Substitutions in a minibinder against a SnoaL-like protein

A phenylalanine sits in a loop of the target, a SnoaL-like protein from an unclassified Microbacterium, between a helix and strands bearing hydrophobic side chains. Arginines flank the site. All structures and outcomes here are computed, and none has been tested experimentally.

Target sequence: MSESLSRDAGHAILRLEYELLVRDFLDLLDEGCWRELRAFLHDDVAFVTSPHRRVEGRERVVSAVAEIREAFEVFRVRIVDIGFGSGSVFAQLGLSLGRSGDQRVEVLSFARFRMRDMQIVEWTQTYA

Starting binder, 76 residues: SEVEEFLAGAEEAAEAVYADESLSSEEKEAKLQEILKAIVDYLLTNKGLTQAEQVEVFRFIVDFPADAPIQAAKNN

That phenylalanine is target F72. Binder helix 2 meets it with V40, L43 and L44, while helix 3 sets F58 among target F72, F75, L95, L97, V107 and Y127. Every substitution is in the binder, and each mutant is built on and compared with the running best, initially the starting design.

L43Q is predicted to destabilize the complex severely. The helix 2 leucine lay against target F72 and V105, and with glutamine the binder has no reliable placement. A polar amide probably suits this greasy patch poorly.

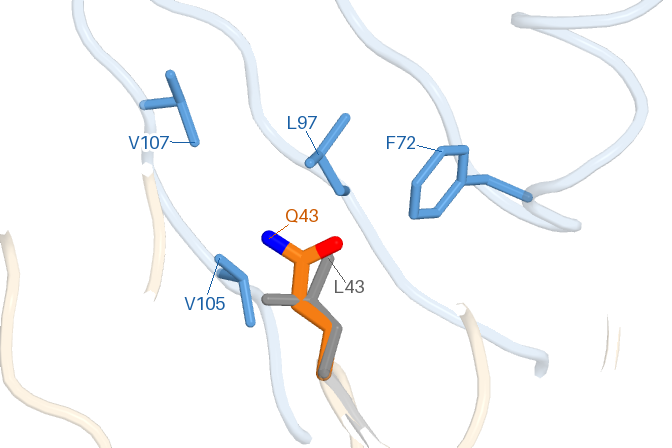
L43Q beside target F72, L97, V105 and V107, with the old side chain gray, the new one orange and target residues blue. In every panel, a dashed line is a polar contact in that particular model; only those that persist from model to model count as bonds in the text.

With V62A+P65V, both in helix 3, the modelled interface improves. A62 keeps target I68 and Y127 but gives up T49 and a backbone hydrogen bond to R53. Where proline only grazed target R53, V65 rests on target E67 and I68, and binder D63 gains a salt bridge to R53. Removing a proline may also steady the helix. This becomes the running best.

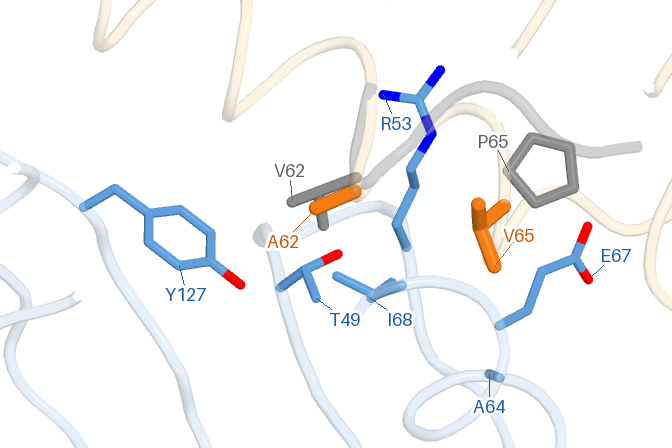
V62A+P65V with target T49, R53, A64, E67, I68 and Y127.

Q54F+F58G+Q71R, all in helix 3, is expected to be a far weaker binder. No dependable pose remains. Q54 touched target V105 and Q71 was peripheral, but F58 filled the hydrophobic pocket, so losing its ring is the likeliest cause.

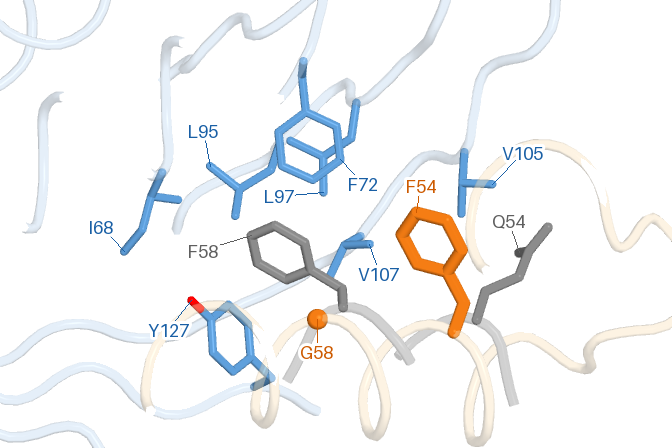
F58G and Q54F with target I68, F72, L95, L97, V105, V107 and Y127.

Q33K+L43F, in helix 2, is predicted to be deleterious. Neither residue at 33 makes a lasting contact. F43 keeps target F72 and V105 and adds L97, but binder L44 loses V105 and F58 loses V107, suggesting that the ring crowds its neighbours.

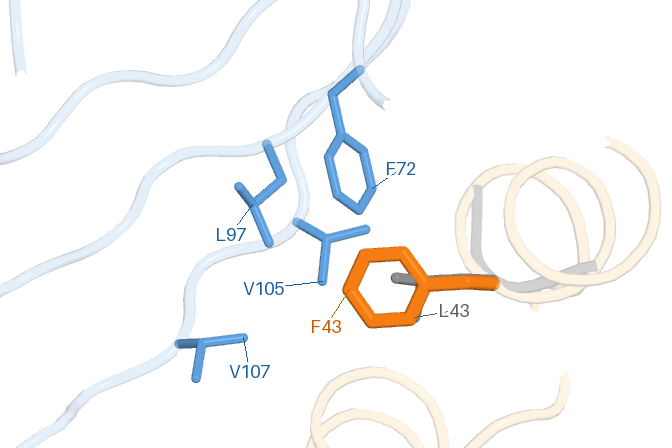
L43F with target F72, L97, V105 and V107.

D41S+N75T is expected to leave affinity about the same. In helix 2, serine gives up the salt bridge to target R99, while T75 in helix 3 only brushes target E59. The bridge appears dispensable.

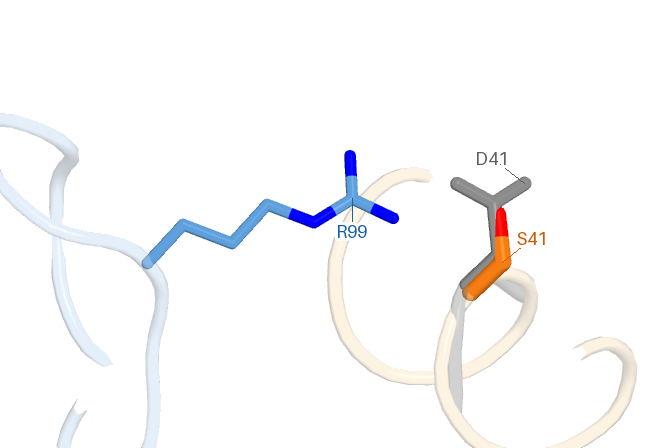
D41S with target R99.

Q33K+A62V is predicted to be neutral. K33 skims target E67, V62 recovers target T49, and binder I61 loses F72. Since valine can return without evident cost, the earlier gain probably owed more to P65V.

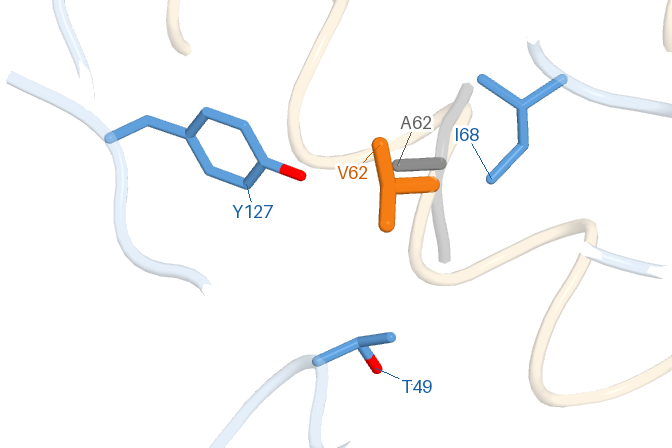
A62V with target T49, I68 and Y127.

The modelled interface holds steady with D63N. This helix 3 residue loses its salt bridge to target R53 but still lies against it and hydrogen-bonds to T49, so its charge seems unnecessary.

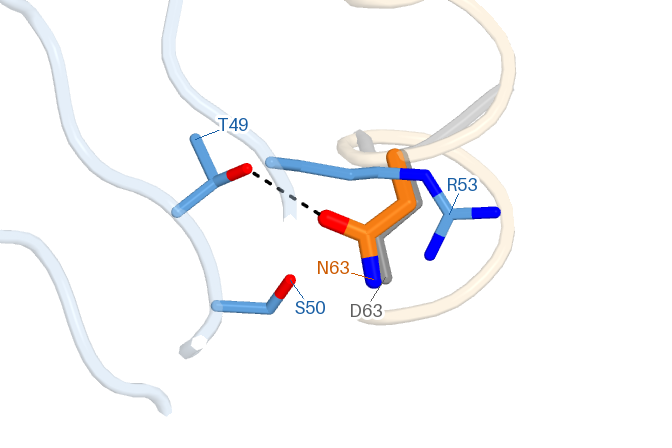
D63N with target T49, S50 and R53.

T45S+V55T+D67E is predicted to stabilize the complex. In helix 2, S45 turns a glancing contact with target R99 into a hydrogen bond. In helix 3, T55 stays on target Y127 and A128, and E67 retains the R53 salt bridge. Binder P69 also settles against target V55 and R60, and I70 against R53. The credit cannot be divided, and all three substitutions join the running best.

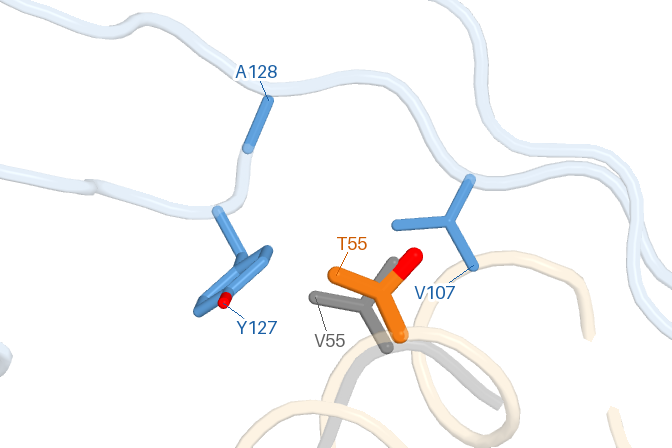
V55T with target V107, Y127 and A128.

With T55W+D63L+A72Q, in helix 3, the modelled interface deteriorates sharply. Tryptophan leaves target A128 and spreads over V107, S109, Q125, T126 and Y127. L63 forfeits the polar bonds to target T49 and R53, and Q72 loses a faint contact with R60. The binder shifts, pulling L43 off target V105 and F58 off V107. Bulk at 55 may be responsible, though it is not tested alone.

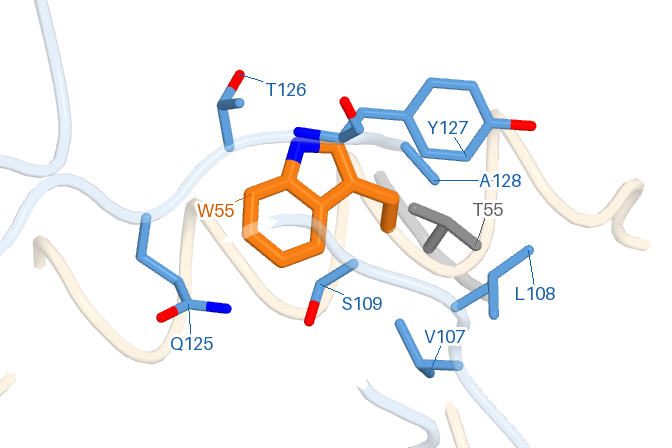
T55W with target V107, L108, S109, Q125, T126, Y127 and A128.

P69K is expected to enhance affinity. The helix 3 proline touched target V55 and R60. Lysine keeps V55, lies along target S63 and A64, hydrogen-bonds to S63 and forms a salt bridge with target E67. Binder A66 and A73 gain target T49 and R60, respectively. A long hydrocarbon stem with a positive tip seems well matched here, and K69 is carried forward.

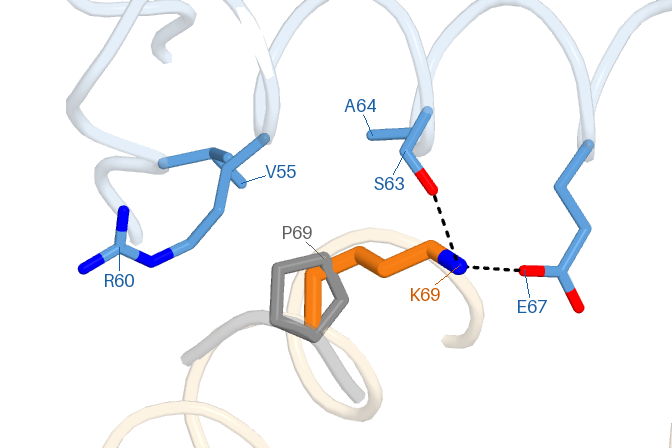
P69K with target V55, R60, S63, A64 and E67.

V65L+E67Y+A73T, in helix 3, is expected to reduce affinity. L65 loses target A64, and T73 loses R60. Y67 trades the R53 salt bridge for hydrogen bonds to target T49 and the R53 backbone, and covers R53, R54 and V55. These additions apparently fail to offset the losses, which include binder K69's packing against target S63.

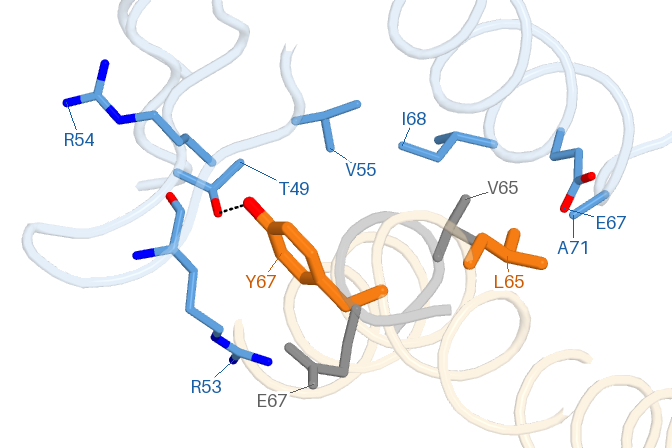
E67Y and V65L with target T49, R53, R54, V55, E67, I68 and A71.

S45E is predicted to be neutral. A salt bridge to target R99 replaces the hydrogen bond, perhaps gaining little because water competes for charges at the rim.

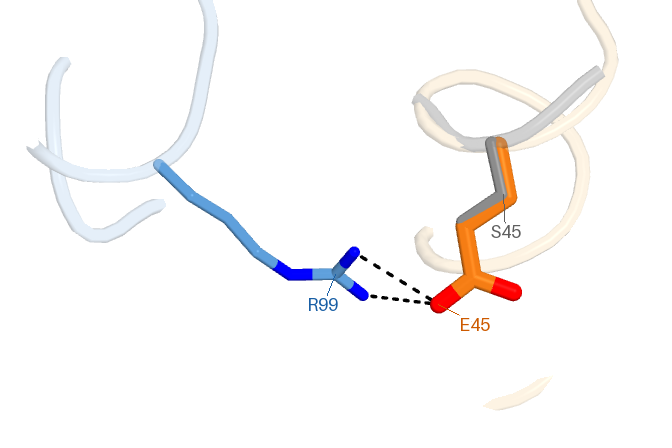
S45E with target R99.

Q33R+L43M+F58L makes little difference to predicted affinity. R33 drops a hydrogen bond to target E67, while M43 preserves F72 and V105. L58 holds target F72, L97, V107 and Y127 but no longer reaches I68, F75 or L95. A smaller hydrophobic residue seems adequate in this combination.

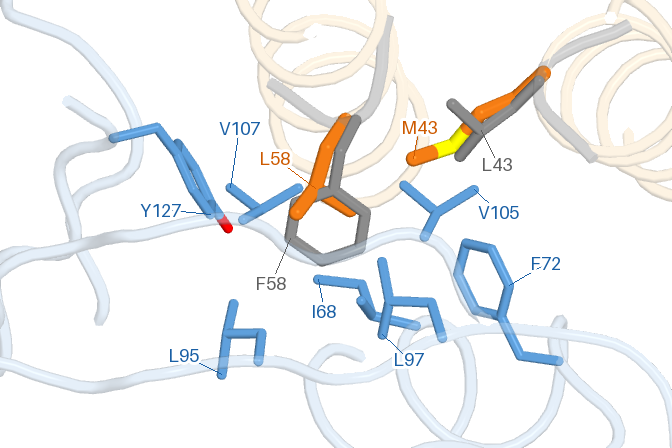
F58L and L43M with target I68, F72, L95, L97, V105, V107 and Y127.

L36Y+L44R+Q54L leaves the modelled interface about as good as before. In helix 2, Y36 turns marginal contacts with target E67 and A71 into firm ones, including a hydrogen bond to the E67 backbone. R44 leaves target F72, G98, R99 and V105 to hydrogen-bond with the backbone of E70 and A71. L54 stays on V105. The new bonds may compensate for lost packing, including that of binder V40 against F72.

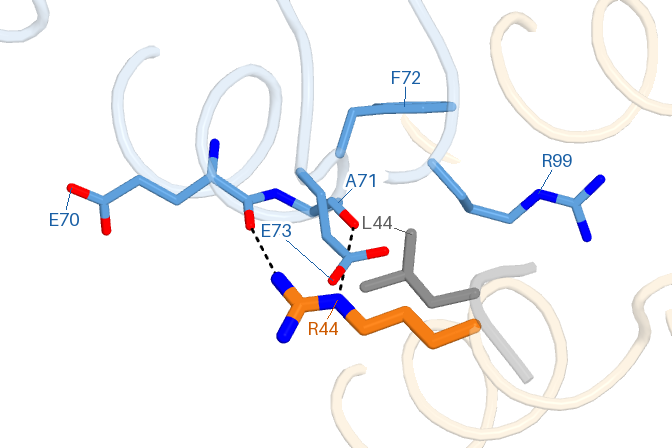
L44R with target E70, A71, F72, E73 and R99, with the old binder laid onto the new pose.

V40W is predicted to be strongly deleterious. Valine in helix 2 sat against target F72, whereas tryptophan contacts A71 instead. Binder L44 loses target V105 and A66 loses T49, suggesting that the indole is too large to fit.

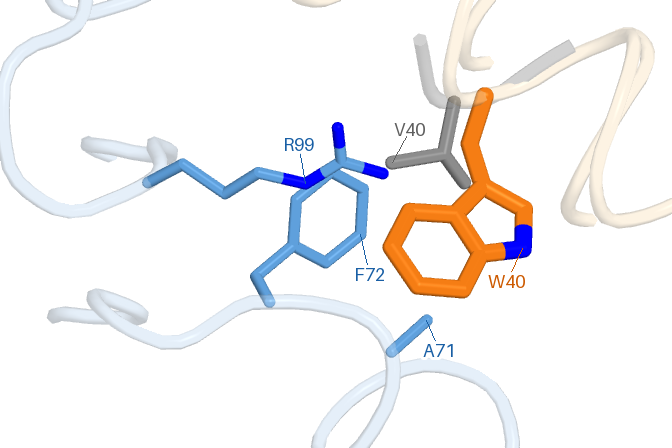
V40W with target A71, F72 and R99.

With A62S, expected affinity is essentially unchanged. Serine stays against target Y127 and adds a hydrogen bond to it, which may only repay the cost of shedding water.

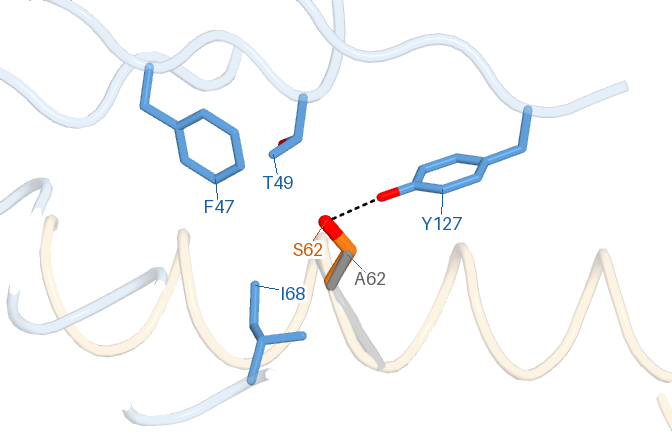
A62S with target F47, T49, I68 and Y127.

L44G+E67Q+A73R is predicted to destabilize the complex. Glycine surrenders the leucine's contacts with target F72, G98, R99 and V105, and Q67 loses the R53 salt bridge. R73 puts a positive charge beside target R60. Any of these could contribute.

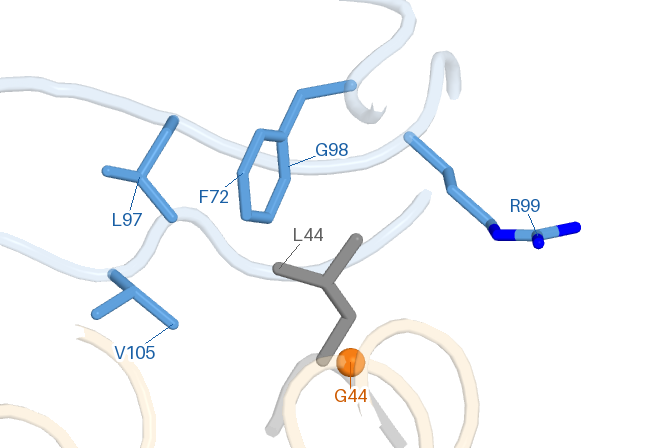
L44G with target F72, L97, G98, R99 and V105.

R59E+A62V, in helix 3, is expected to be neither a stronger nor a weaker binder. Position 59 lies on target Y127 with either charge, and V62 exchanges Y127 for target F47, T49 and I68.

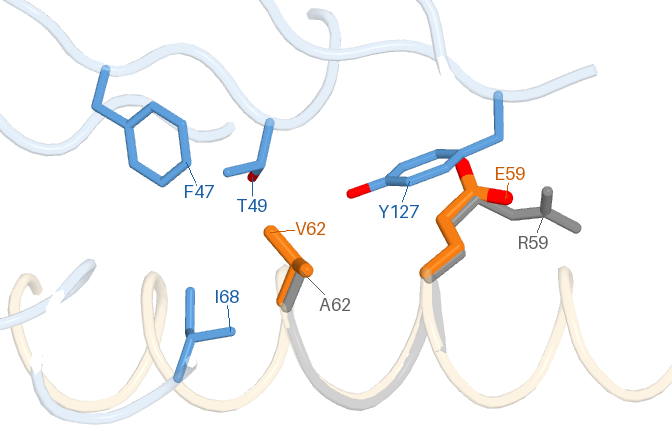
A62V and R59E with target F47, T49, I68 and Y127.

The best design overall carries T45S+V55T+V62A+P65V+D67E+P69K. It is expected to be a much stronger binder than the start, and its interface is modelled with confidence.

Final binder: SEVEEFLAGAEEAAEAVYADESLSSEEKEAKLQEILKAIVDYLLSNKGLTQAEQTEVFRFIADFVAEAKIQAAKNN

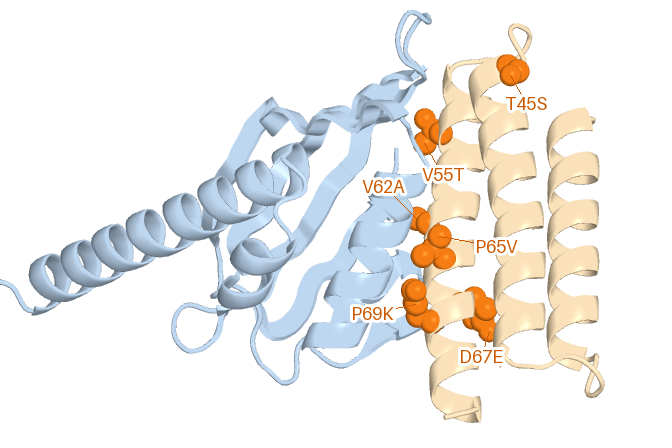
The final complex, with the target pale blue, the binder pale orange and side chains that differ from the start as orange spheres.

The predictions favor a closely fitted hydrophobic core around target F72, V105 and Y127. In the binder, that means valine at 40, leucine or methionine at 43, and phenylalanine or leucine at 58. Leucine suits 44, although arginine is tolerated with accompanying substitutions. Further along helix 3, they favor valine at 65 against target I68, lysine at 69 reaching target S63 and E67, and probably an acid at 67 facing target R53. Binder positions 41, 45, 59, 62 and 63 allow some variation, and extra polar bonds at 45 or 62 bring no predicted gain.

The predictions argue against tryptophan at 40 and glutamine at 43. Less certainly, because these come in combinations, they also disfavor aromatic bulk at 43 or 55, glycine at 44 or 58, and a positive charge at 73 beside target R60.